Fitting a minibinder to a DUF952 protein

The chemical problem at this site is that greasy and polar surfaces are interleaved. Tyrosine rings and aliphatic side chains offer area to bury, but among them lie histidines, amides and exposed backbone groups, which a binder cannot cover without displacing their water. The target is a DUF952 domain-containing protein from Psychrilyobacter, possibly just one domain of it, and the binder is a helical miniprotein of 65 residues. All structures and effects on binding here are computed estimates, untested by experiment.

The target sequence is MIFHIVDKDYWLSQVSSGEYLTSCLDSEGFIHCSDLHKVTHVANQIYKGVKNLILLCIDEDKVHAEVKWEDLYNLNYDYPHIYGVLNIEAVISIHEFEPNEKGCFSIPNDLI

The starting binder is SEEAAYRLLRRAARNPRLYSEAARRAARRAKRLGLEEELERVFRRVARREGNPDLFFFGQKLLSQ

A model of the two together, with the target as the first chain:
């Protein structure tokens, strides 16, 4: 199971086409994802206080594009990267991902 | 500038042997000028815009040196 954080309105604008892509796919050639262990760290570092986010739960075995677990930036942790557009069928659940009063994120209760 | 910081950060991240010294020198200059928090805010905006959190974490790593 891999996870992707995205703006809700952006996601809704993309799903009508049946595929999902990001600016990172255009610039780096991949869509950045996280495992469950790191997803809140990522959110708290770069999305703190940001509202209207969703968390996509992705079954990497259903992803049509290649999924690579790699550390391109010497961060001492391998993150899953999707090297192509994300086919929507690989998204098995979607969760609202809202910060608390301090702007911090935790794993959604309906995911546990 | 914000675009210049983004381009340097991205080049250094993709080609660390070629651009690491330039990126470290820019980070040291930012520290001397007291601009660490401003540059970190730029890294965060870039990471959000690109959907690539690793650019932010790499930028933090440079500033911590």
């Amino acid at each position: 199971m891999i996870f992707h954080i995205v703006d809700k309105d952006y996601w809704l604008s993309q799903v009508s086409s049946g595929e999902y892509l990001t600016s990172c796919l255009d610039s780096e050639g991949f869509i950045h994802c996280s495992d469950l262990h790191k997803v809140t760290h990522v959110a708290n570092q770069i999305y703190k206080g940001v509202k209207n986010l969703i968390l996509l739960c992705i079954d990497e075995d259903k992803v049509h594009a290649e999924v690579k677990w790699e550390d391109l930036y010497n961060l001492n942790y391998d993150y899953p990267h999707i090297y192509g557009v994300l086919n929507i069928e690989a998204v098995i659940s979607i969760h609202e991902f809202e910060p608390n009063e301090k702007g911090c994120f935790s794993i959604p209760n309906d995911l546990i | 500038s914000e675009e210049a910081a983004y381009r340097l950060l991205r080049r250094a991240a993709r080609n660390p042997r070629l651009y690491s010294e330039a990126a470290r020198r820019a980070a040291r200059r930012a520290k001397r000028l007291g601009l660490e928090e401003e540059l970190e805010r730029v890294f965060r905006r870039v990471a959000r815009r690109e959907g690539n959190p690793d650019l932010f974490f790499f930028g933090q790593k440079l500033l911590s040196q």

At the outset, the binder's fourth helix lies across target H32, the helical stretch from H41 to I46, and the loop carrying Y73 and L75. Its third helix meets Q45, I46 and Y47, and arginines on its first helix pair with target E28. Each mutant is built on, and compared with, the best design so far, which I call the baseline.

The binder bearing R to K at position 44, A to P at 47 and D to K at 54 is predicted to engage the target far less tightly than the baseline does. Originally, R44 and A47 in the third helix rest against target I46, and D54 in the fourth hydrogen bonds to target H32. The mutant finds no reliable docking arrangement, so there are no new contacts to read. A proline within a helix and a charge reversal at the interface are both suspects, but we cannot separate them.

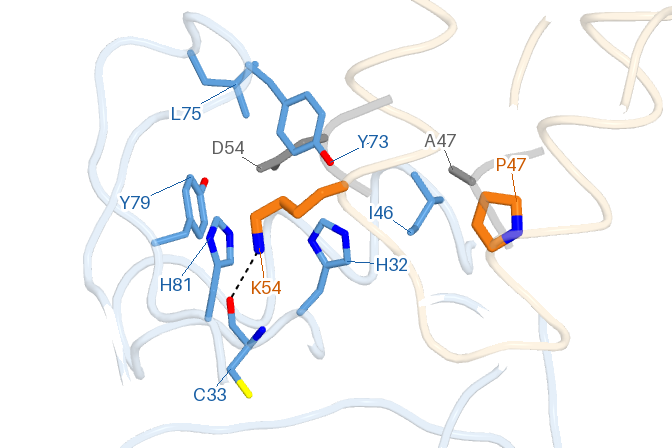
D54K and A47P near target H32, I46, Y73 and L75, with old side chains gray, new ones orange and target residues blue. These views use one predicted model apiece and draw its polar contacts as dashes; the text goes by what most predictions agree on, which may be fewer bonds.

What D to E at position 54 produces is tighter predicted binding. Aspartate bonds to target H32 and touches Y73 and L75. Glutamate keeps all that, adds a hydrogen bond to H81, and lies against H32, Y79 and H81. The extra methylene apparently lets the same carboxylate reach both histidines while burying more surface. This becomes the baseline.

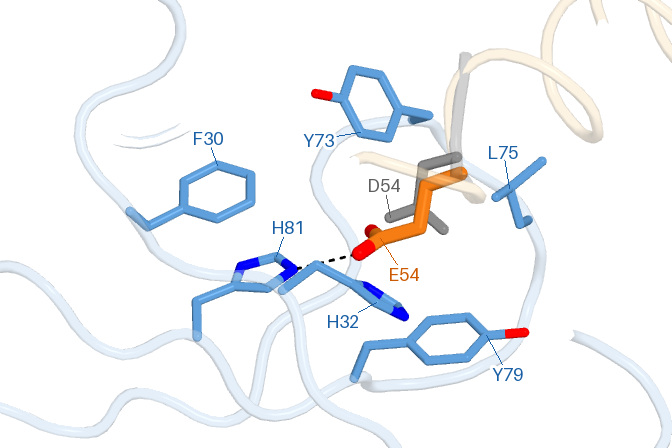
D54E with target H32, Y73, L75, Y79 and H81.

With R to E at position 49 introduced, the computed affinity rises sharply. This third-helix residue gives up a backbone hydrogen bond to target S23 and now only grazes it. Elsewhere, binder P16 and Y19 settle against target Y73 and binder R14 against C24, while binder A13 leaves Y73 and hydrogen bonds from E50 and N52 disappear. The glutamate's own contacts do not explain the gain, which may come from a shift in how the binder sits. E49 is carried forward.

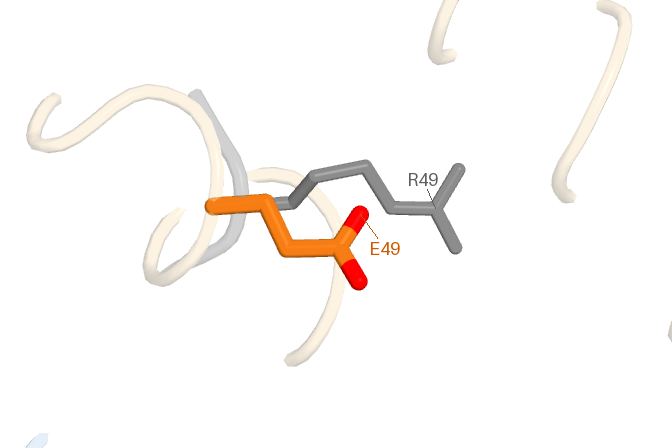
R49E, with no target residue close enough to be drawn.

Changing F to Y at position 57 lowers the predicted affinity. In the fourth helix, this ring sits among target H41, V42, Q45 and L75. Tyrosine retains those neighbors and adds a hydrogen bond to the V42 backbone, while binder N52 loses touch with target F30. Perhaps the hydroxyl costs more in crowding and lost water than its bond repays. F57 stays.

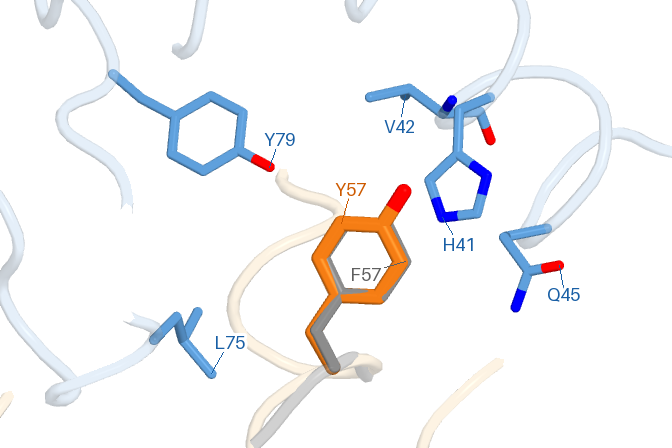
F57Y among target H41, V42, Q45, L75 and Y79.

The combination of E to D at position 49, G to N at 51 and F to W at 57 loosens the modeled hold on the target. D49 remains peripheral. In the loop before the fourth helix, N51 bonds to target Y47 and the I5 backbone, where glycine made little contact. W57 extends to target Y79 and bonds to Q45. The added contacts do not account for the decline, and no single mutation can be blamed from this mutant, which is set aside.

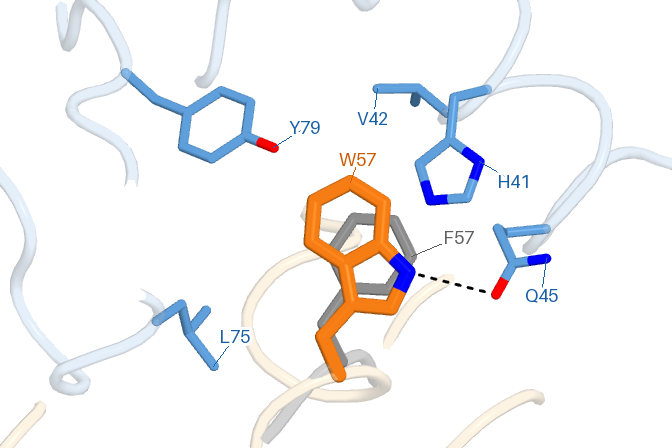
F57W beside target H41, V42, Q45, L75 and Y79.

With R to L at position 44, the binder plausibly binds about the same. Leucine still leans on target I46 but cannot make arginine's hydrogen bond to the Q45 backbone, and binder A47 slips off I46. That bond seems dispensable, at least while a nonpolar side chain covers I46. The baseline keeps R44.

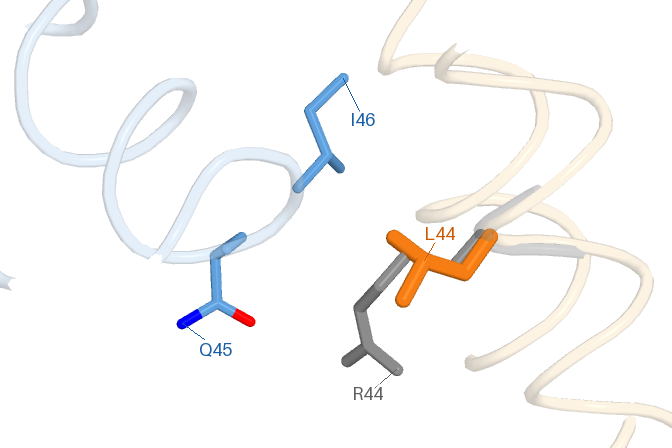
R44L next to target Q45 and I46.

The binder bearing R to E at position 44, E to A at 49 and P to S at 53 is expected to engage less tightly than the baseline. E44 leaves target I46 and only brushes Q45, and A49 makes no lasting contact. At the start of the fourth helix, proline fits against target H32, V42 and I46, whereas serine loses H32, although binder N52 now bonds to it. Thinner nonpolar cover is a possible cause, but so is losing E49. None of these is kept.

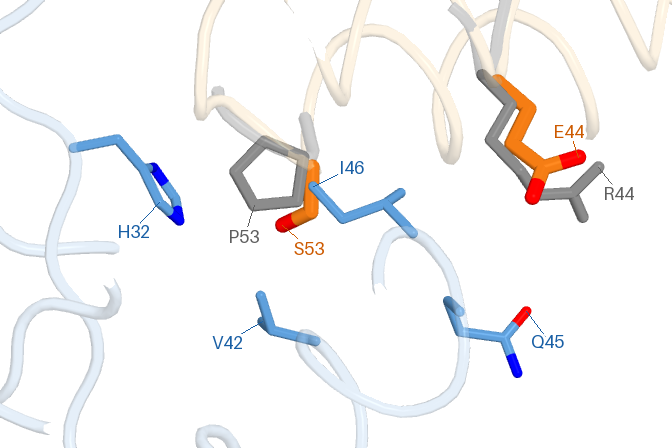
P53S and R44E with target H32, V42, Q45 and I46.

What F to L at position 57 produces is essentially unaltered predicted binding. Leucine keeps target Q45 and L75 but lets go of H41 and V42. Binder Q60 gains a hydrogen bond to Q45, which may compensate, while binder Y19 leaves Y73. An aromatic ring is apparently not required here, though without a gain F57 remains.

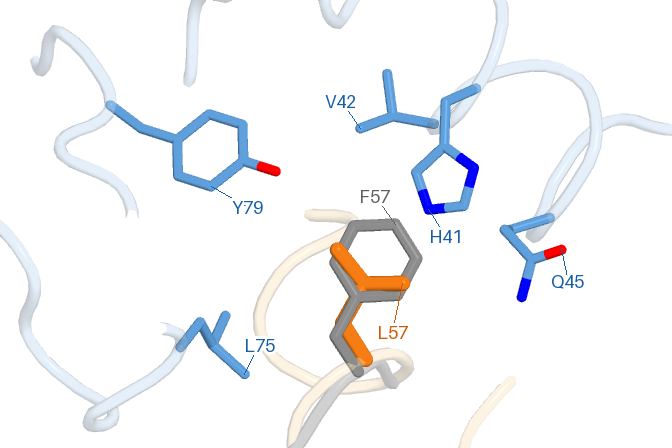
F57L with target H41, V42, Q45, L75 and Y79.

With S to K at position 20, E to K at 50 and G to K at 51 introduced, the computed affinity rises. In the second helix, S20 only skims target Y73, whereas K20 lies along the ring and hydrogen bonds to N74 and the L72 backbone. K50, in the third helix, stays marginal like the glutamate before it, and K51 reaches target Y10. Binder Q60 also bonds to Q45, while the binder's contacts with target C24 and F30 fade. Lysine's long nonpolar stem and charged tip suit tyrosines bordered by polar groups, and positive charge may help against this acidic target. The credit belongs to the set, which becomes the baseline.

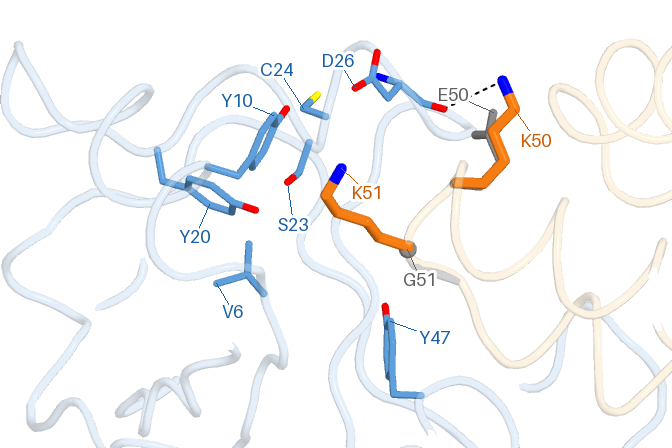
G51K and E50K near target V6, Y10, Y20, S23, C24 and Y47.

Changing E back to D at position 54 lowers the predicted affinity. The shorter side chain still bonds to target H32 and touches Y73 and L75, but no longer reaches H81 or Y79. This mirrors the earlier result in a different background and, with charge unchanged, strengthens the case that reach matters. E54 stays.

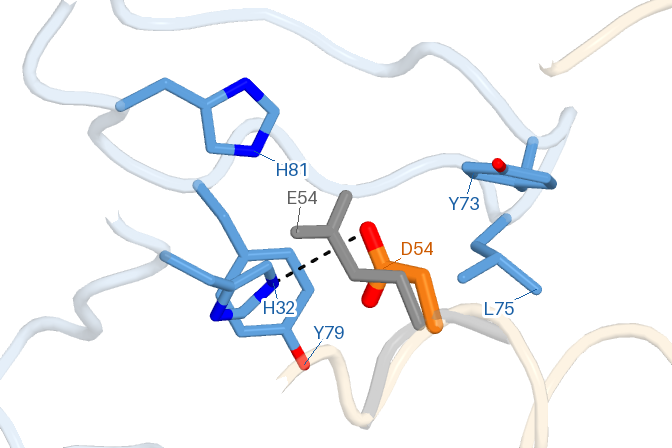
E54D with target H32, Y73, L75, Y79 and H81.

On its own, F to W at position 57 loosens the modeled hold. The indole again adds contact with target Y79 and a hydrogen bond to Q45, but binder Q60 loses its own bond to Q45, R48 comes off target I46, and K51 comes off Y10. Together with the tyrosine and leucine results, this suggests that anything larger than phenylalanine disturbs the surrounding fit. The baseline stands.

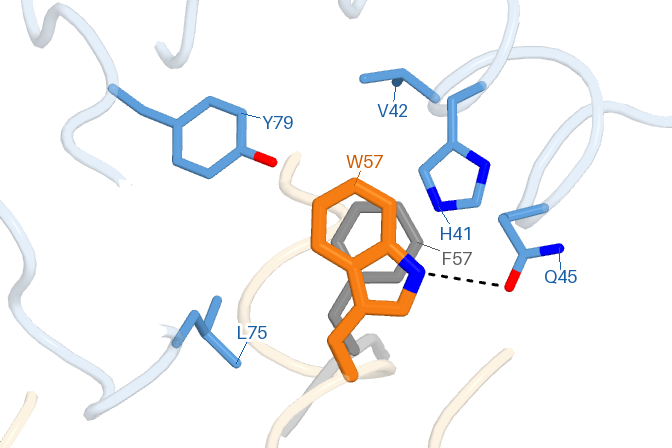
F57W among target H41, V42, Q45, L75 and Y79.

With A to V at position 47, L to Y at 55 and K to I at 61, the binder plausibly binds far worse. In the baseline, A47 touches target I46, and in the fourth helix L55 meets Y73 and K61 bonds to the N74 backbone. No dependable complex emerges for the mutant. Isoleucine cannot supply that side-chain bond, and the other replacements add bulk, but the cause is unresolved and all are dropped.

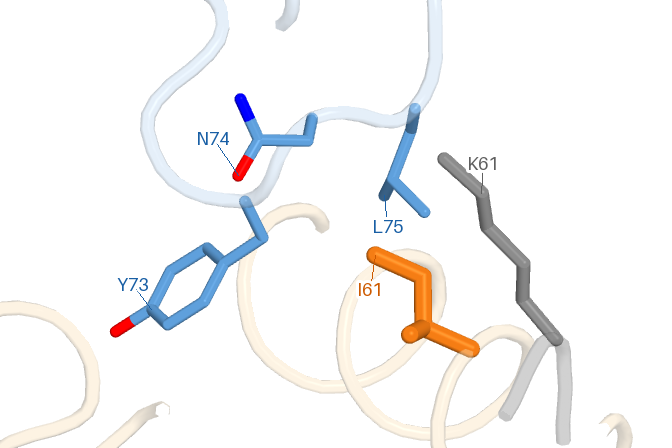
K61I near target Y73, N74 and L75, with the mutant laid onto the earlier design's pose.

The binder bearing P to E at position 53 is predicted to engage less tightly than the baseline. Glutamate keeps proline's neighbors, target H32, V42 and I46, adds Y79 and hydrogen bonds to H32, while binder K50 forms a salt bridge with target E28. The contacts alone would suggest a gain. My inference is that proline's rigid, nonpolar ring starts the helix well and suits V42 and I46 better than a carboxylate does. P53 is retained.

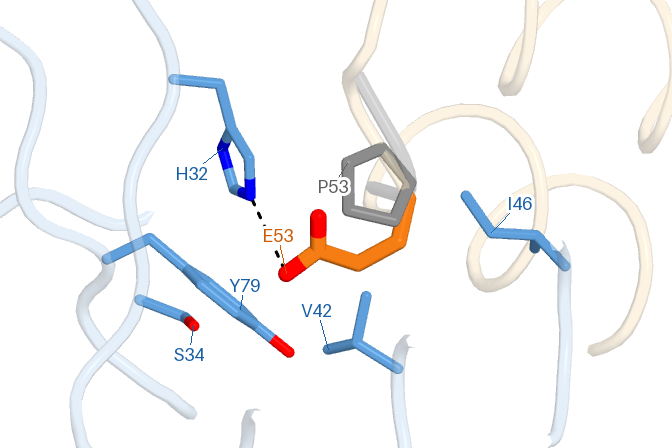
P53E with target H32, S34, V42, I46 and Y79.

What Q to N at position 60 produces is virtually unchanged predicted binding. The shorter amide on the fourth helix loses the hydrogen bond to target Q45 and finds no regular partner. That bond is probably worth little, as often happens when water can substitute. Q60 stays.

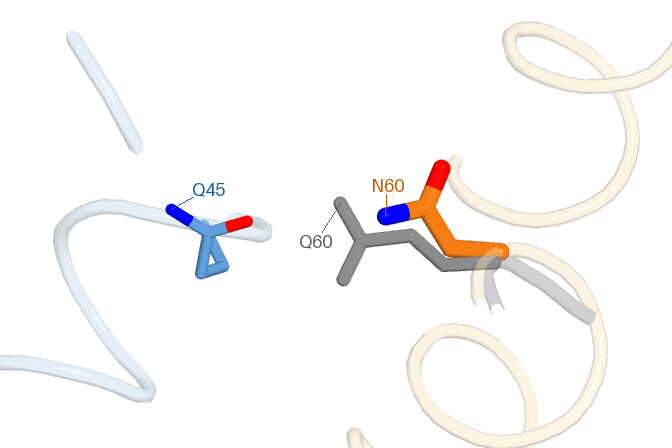
Q60N beside target Q45.

With A to S at position 47 introduced, the computed affinity holds roughly steady. Serine rests on target I46 just as alanine does, so a small side chain of either kind appears sufficient. The baseline keeps alanine.

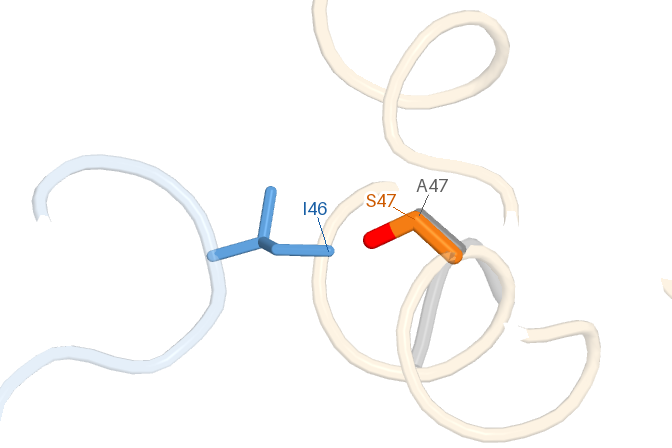
A47S against target I46.

Changing N to S at position 15 leaves the predicted affinity about where it is. In the loop after the first helix, asparagine has no consistent target partner and serine merely grazes Y73, so there seems little to gain or lose. N15 remains.

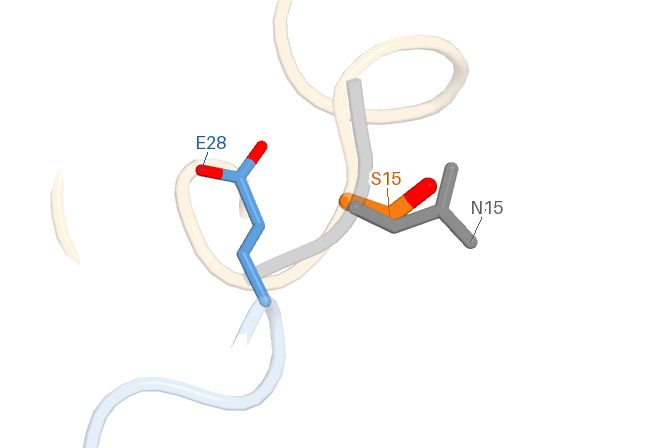
N15S near target E28.

The combination of K to V at position 51, P to E at 53 and E to V at 54 greatly loosens the modeled hold. V51 touches target H4 in place of Y10, and E53 again bonds to H32. V54 keeps nonpolar contact with target H32, Y73, L75 and Y79 but cannot bond to either histidine. New hydrogen bonds from binder K50 and N52 do not rescue it. E53 is already unfavorable alone, and losing the E54 carboxylate plausibly adds to the cost, though V51 may contribute. The baseline is unchanged.

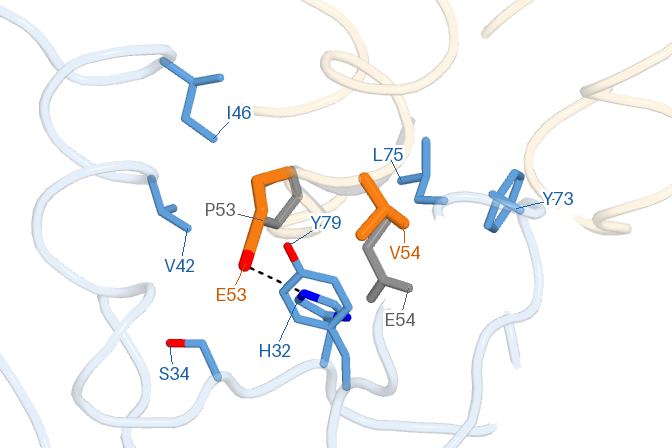
E54V and P53E with target H32, V42, I46, Y73, L75 and Y79.

The best design overall carries S20K, R49E, E50K, G51K and D54E. It is predicted to bind far better than the start, through a confidently modeled interface.

Its sequence is SEEAAYRLLRRAARNPRLYKEAARRAARRAKRLGLEEELERVFRRVAREKKNPELFFFGQKLLSQ

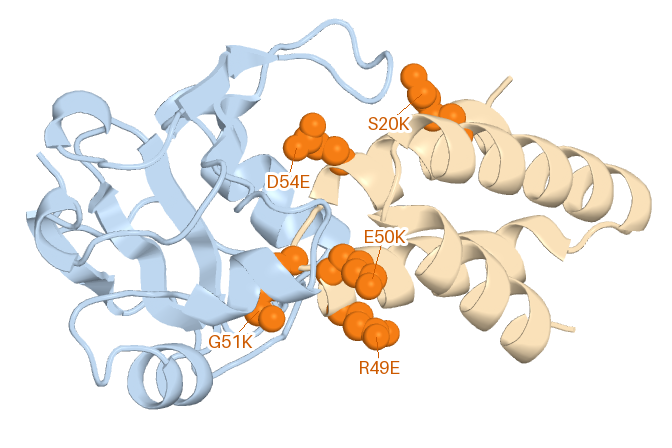
The whole final complex, with the target pale blue, the binder pale orange and side chains that differ from the start as orange spheres.

The predictions favor a binder anchored by its fourth helix: proline at 53 against target V42 and I46, glutamate at 54 spanning target H32 and H81, and a moderate hydrophobe, phenylalanine or leucine, at 57. Binder P16, Y19, L55 and F58 surround target Y73, while R48 and F56 cover I46, although their individual worth is untested. The models also favor glutamate over arginine at 49, for reasons that appear indirect, and lysines at 20, 50 and 51 as a group. Leucine at 44, serine at 15 or 47 and asparagine at 60 are each tolerated. What the predictions advise against is shortening the acid at 54, putting glutamate at 53, or enlarging the ring at 57, even when the replacement offers another hydrogen bond.